Mutating a minibinder against a Bradyrhizobium GFA family protein

The target, a GFA family protein from Bradyrhizobium: MKIEGSCHCGQITFEAEAETNEFGICHCSECQTLTGTAFNTAVPVSAAKFVLLSGTPSTYVKTAEQSGRKVLRAFCGNCGSPIYRHSLLDPSILRIGVGSIKQREAFTPVRQIWKCSALPWVDTIAGLQTFDKNPESVNLQVK

The 64-residue starting binder: GLSEPDRIYLILSEMYDAGAVTDPAELALLEKVRLQGFPGDDMTIDDVLSPEQQAAVRRIAARR

The site combined target strands bearing Lys62, Arg69, Arg85, Arg95 and Arg111 with loops around Ser67 and Leu89. The binder met it with two helices and the loop following them, and served as the first working design. All structures were computed, and every verdict on binding is a prediction from a modeled interface, not a measurement.

The first mutation, p.Gln36Leu, replaced a second-helix glutamine that hydrogen-bonded to and lay against target Arg111. The mutant was expected to bind about as well as the working design. Leucine only grazed Arg111, suggesting that the hydrogen bond was dispensable.

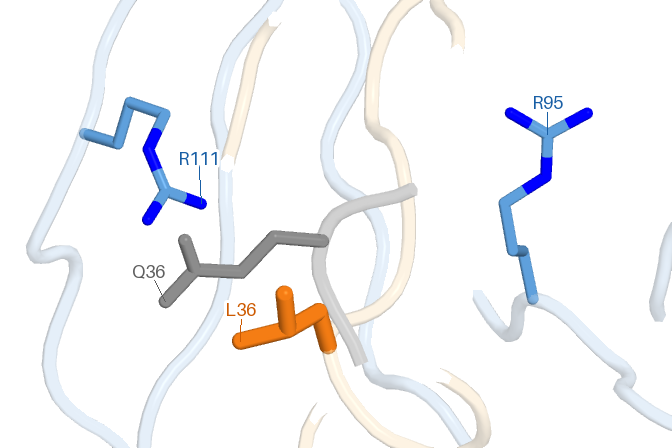
The p.Gln36Leu mutation near Arg95 and Arg111, with the old side chain gray, the new one orange and target residues blue. Only one of the repeated predictions is pictured each time, with dashes for its possible hydrogen bonds; the text counts only contacts that most of the models share.

In the binder's loop, p.Met43Gln changed a residue resting on target Ile113 and Trp114, its backbone bonded to Arg69. Predicted binding was essentially unchanged. Glutamine lost only the Trp114 contact, which apparently mattered little.

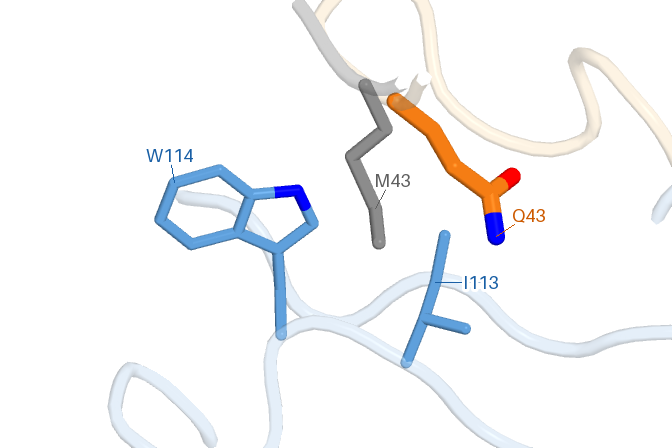
Target Ile113 and Trp114 beside p.Met43Gln.

On the first helix, p.Tyr9His exchanged a ring that leaned on and hydrogen-bonded to target Asp90. This mutant was expected to be a comparable binder. Histidine kept the bond without the packing, so a smaller polar ring seemed sufficient.

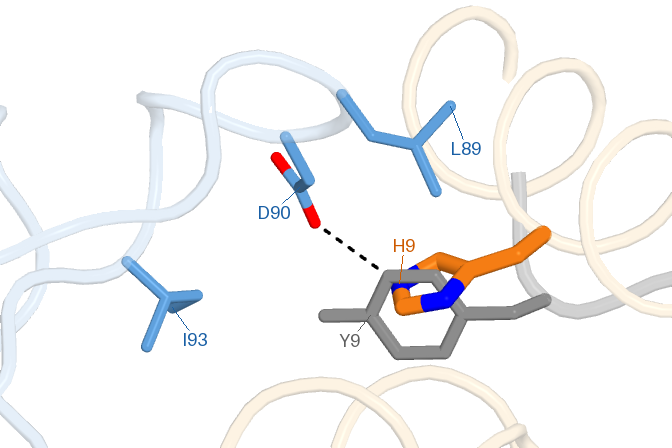
The p.Tyr9His mutation with target Leu89, Asp90 and Ile93.

Next, p.Gly40Asp added a side chain where the loop just brushed target Arg69 and Ile113. No real change in binding was expected. Aspartate touched and hydrogen-bonded to target Trp114, but binder Gln36 and Asp41 lost their bonds to target Arg111 and Arg85, respectively, perhaps canceling the gain.

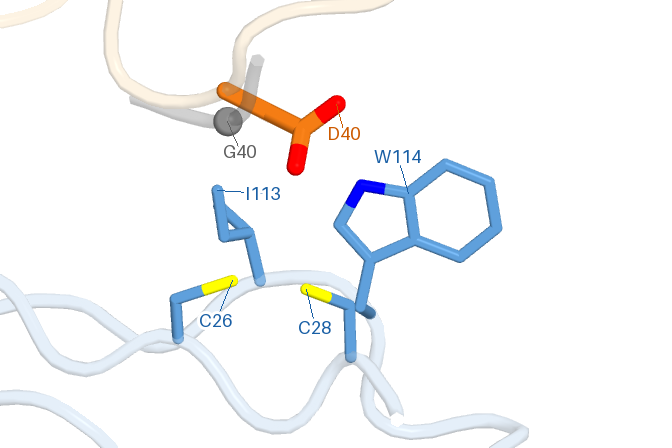
Target Cys26, Cys28, Ile113 and Trp114 around p.Gly40Asp.

With p.Arg34Leu, the second helix gave up an arginine lying against target Ile93. A weaker binder was expected, and the mutant could not be placed reliably on the target. Leucine might seem a natural partner for isoleucine, but arginine's reach or charge probably mattered, with acidic target Glu19 nearby.

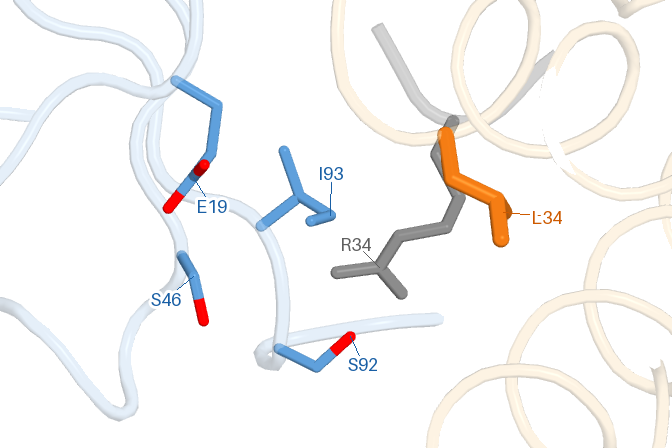
The p.Arg34Leu mutation with target Glu19, Ser46, Ser92 and Ile93.

The mutation p.Asp17His altered a first-helix residue with no consistent target partner. Binding was expected to stay much the same. Histidine scarcely reached target Ser92, as befits a peripheral position.

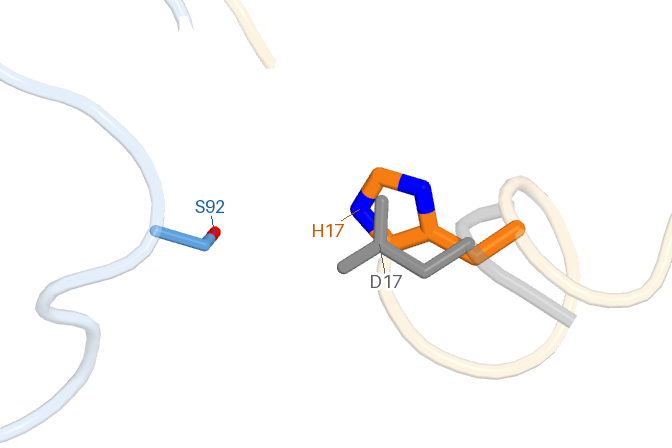
Target Ser92 near p.Asp17His.

One mutant combined p.Leu10Tyr and p.Asp42Arg. Binder Leu10 had rested on target Leu89, while Asp42 hydrogen-bonded to the target's Gln66 and Ser67, close to Glu30. The pair was expected to make a weaker binder, and no dependable bound arrangement emerged. Tyrosine may have crowded Leu89, or arginine may have disrupted hydrogen bonds that need an acceptor, but neither was tested alone.

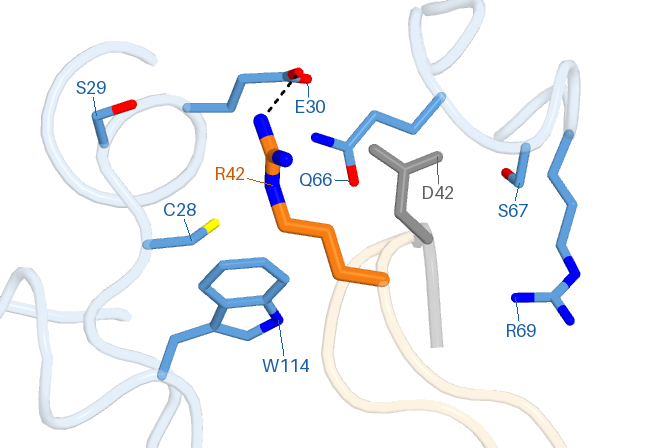
The p.Asp42Arg mutation among target Glu30, Gln66, Ser67, Arg69 and Trp114.

Another paired p.Asp6His with p.Arg34Asn. Binder Asp6 had formed a salt bridge with target Arg69 and touched Leu89, and Arg34 had lain against target Ile93. This mutant was expected to be a weaker binder, with its placement uncertain. Both helices lost a charged side chain, and either loss could have been responsible.

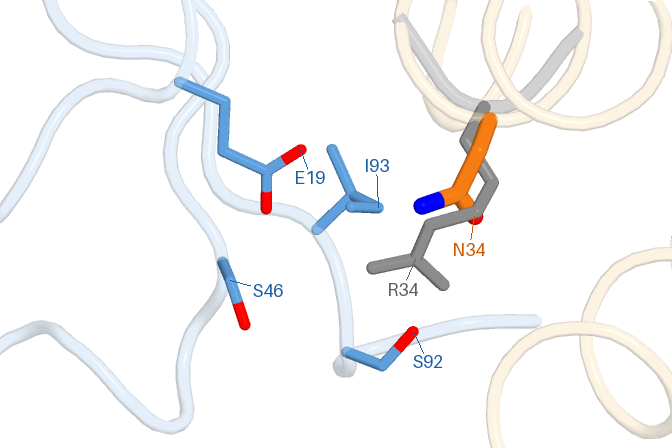
The p.Arg34Asn mutation, overlaid on the earlier design's pose, with target Glu19, Ser46, Ser92 and Ile93.

On its own, p.Asp6Ser replaced the same acidic partner of target Arg69. The prediction was a weaker binder, again without a trustworthy pose. Neither serine nor histidine supplies a negative charge, so the salt bridge likely helped anchor the first helix.

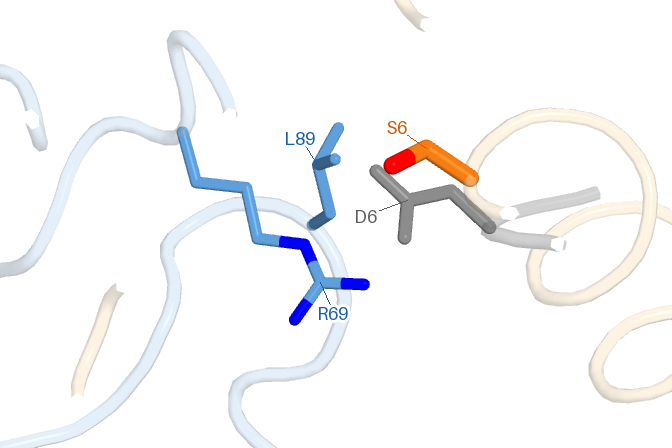
Target Arg69 and Leu89 beside p.Asp6Ser.

Back in the loop, p.Pro39Glu replaced a proline that sat against target Ile113. The mutant was expected to be a far stronger binder and became the working design. Glutamate formed a salt bridge with target Arg111, lay against Gly24 and hydrogen-bonded to its backbone, while its own backbone bonded to Arg85. An acid plausibly suited this basic patch, and removing proline also freed a backbone amide. Binder Gln36 lost its hydrogen bond to Arg111.

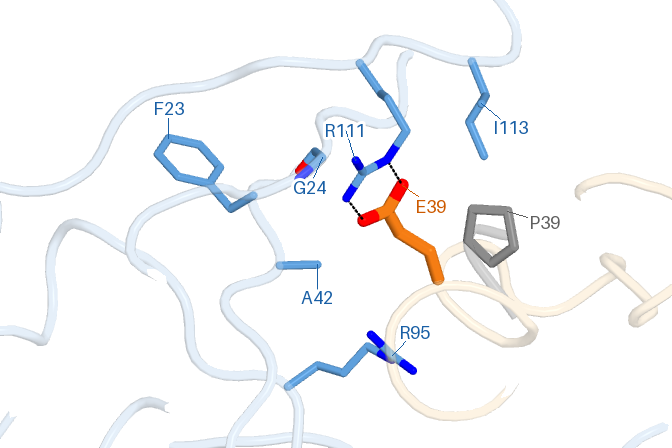
The p.Pro39Glu mutation with target Phe23, Gly24, Ala42, Arg95, Arg111 and Ile113.

On this background, p.Asp41Pro changed a loop residue that made salt bridges with target Lys62 and Arg85, touched Val71, and bonded through its backbone to Ser67 and Arg69. A weaker binder was expected. Proline retained only the backbone bonds, pointing to the acidic side chain as the important loss.

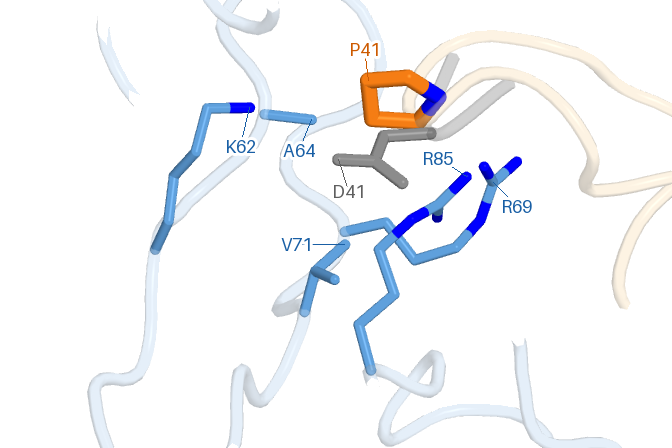
Target Lys62, Ala64, Arg69, Val71 and Arg85 around p.Asp41Pro.

Next door, p.Asp42Glu lengthened the acid that touched and hydrogen-bonded to target Gln66 and Ser67. The mutant was expected to be an equivalent binder. Glutamate kept those bonds and reached target Ala64, Glu65 and Trp114, but lay near the like charge of Glu30, which may have offset the additions.

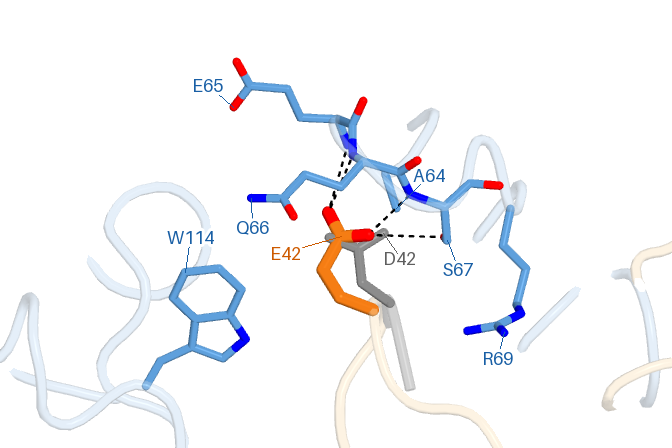
The p.Asp42Glu mutation with target Ala64 through Ser67, Arg69 and Trp114.

Then p.Phe38Leu replaced a loop ring lying against target Arg69, Leu89 and Asp90. Expected to be a stronger binder, this mutant became the working design. Leucine kept only the Leu89 packing but gained a backbone hydrogen bond to target Arg95. The smaller side chain may have let the loop settle better, despite touching fewer residues.

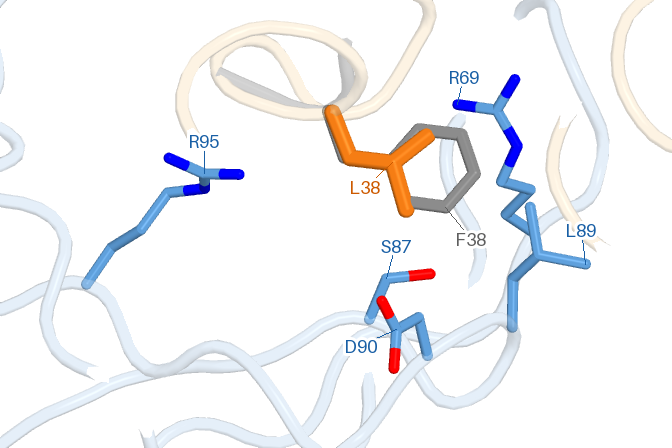
Target Arg69, Ser87, Leu89, Asp90 and Arg95 around p.Phe38Leu.

The mutations p.Gln36Arg and p.Leu38Met came together, changing the residues that rested on target Arg111 and Leu89, respectively. Expected binding held steady. Methionine preserved leucine's contacts and added target Arg69, while the new arginine lay against Arg111 despite their matching charges. Both may have been tolerated, or their effects may have canceled.

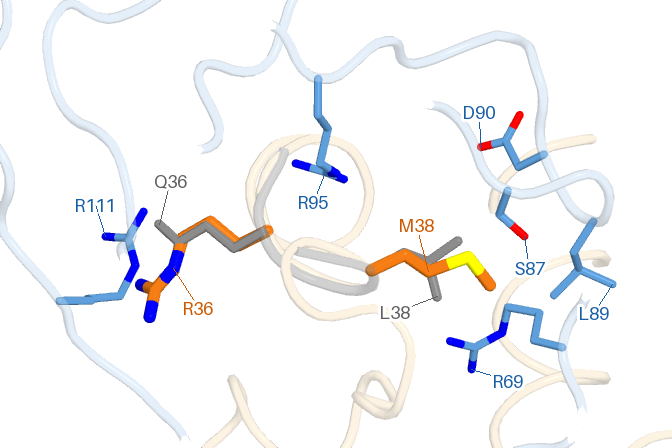
The p.Leu38Met and p.Gln36Arg mutations with target Arg69, Leu89, Arg95 and Arg111.

Another mutant joined p.Ser13Lys and p.Thr44Ser, at binder residues that only skimmed target Asp90 and Arg69, respectively. It was expected to be a stronger binder and took over as the working design. Lysine lay against Asp90, serine remained marginal, and binder Glu39 gained packing against target Arg111. A positive charge near Asp90 could have helped, although no salt bridge appeared and neither mutation was isolated.

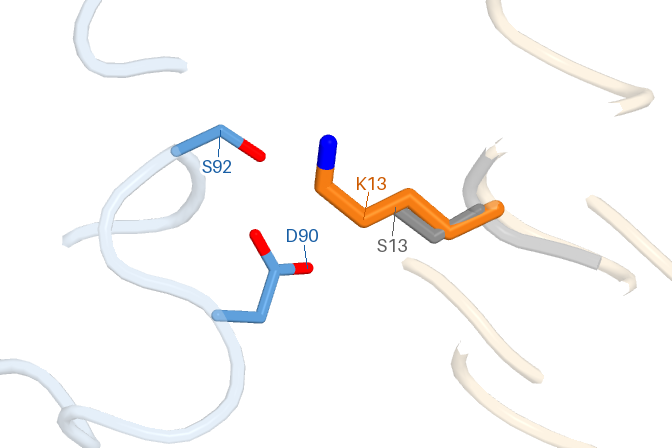
Target Asp90 and Ser92 beside p.Ser13Lys.

The mutation p.Arg34His was then combined with p.Asp42Glu. Binder Arg34 by now formed a salt bridge with target Glu19 besides touching Ile93, and Asp42 still held target Gln66 and Ser67. This combination was expected to be a weaker binder. Histidine kept Ile93 but lost the salt bridge, glutamate repeated its earlier contacts, and binder Leu38 lost its bond to target Arg95. Because p.Asp42Glu had been neutral on an earlier background, p.Arg34His was the likelier cause.

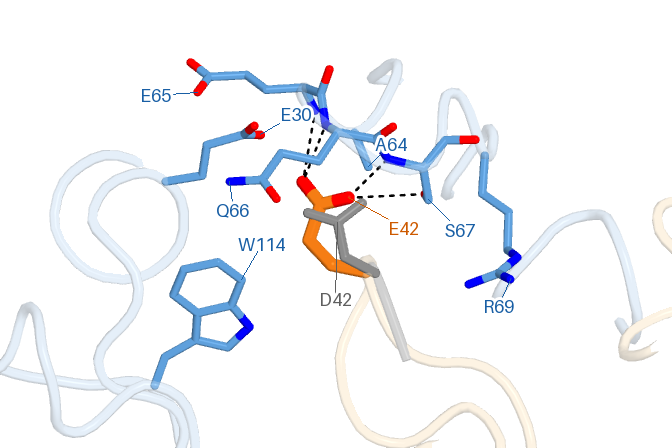
The p.Asp42Glu mutation with target Glu30, Ala64 through Ser67, Arg69 and Trp114.

The best design carried p.Ser13Lys, p.Phe38Leu, p.Pro39Glu and p.Thr44Ser. It had a confidently modeled interface and was expected to be a far stronger binder than the starting design.

Its sequence: GLSEPDRIYLILKEMYDAGAVTDPAELALLEKVRLQGLEGDDMSIDDVLSPEQQAAVRRIAARR

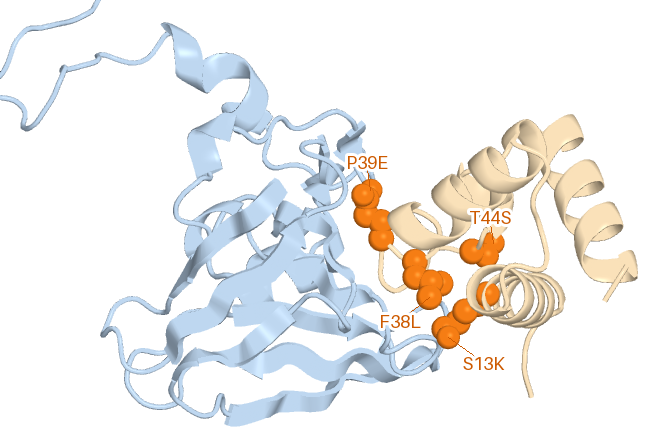
The final complex, with the target pale blue, the binder pale orange and side chains that differ from the start as orange spheres.

Overall, the predictions favored acids facing the target's basic residues: binder Glu39 at Arg111, Asp41 at Lys62 and Arg85, and Asp6 at Arg69. They also favored binder Arg34 beside target Glu19 and Ile93, and leucine over phenylalanine at binder position 38, against target Leu89. Either acid served at binder position 42, while the support for binder Leu10, Lys13 and Ser44 came only from paired mutations. Binder positions 9, 17, 36, 40 and 43 tolerated the substitutions tried. The changes to avoid, on these predictions, were removing the acids at 6 and 41, keeping proline at 39, replacing Arg34 with a shorter neutral residue, and combining tyrosine at 10 with arginine at 42.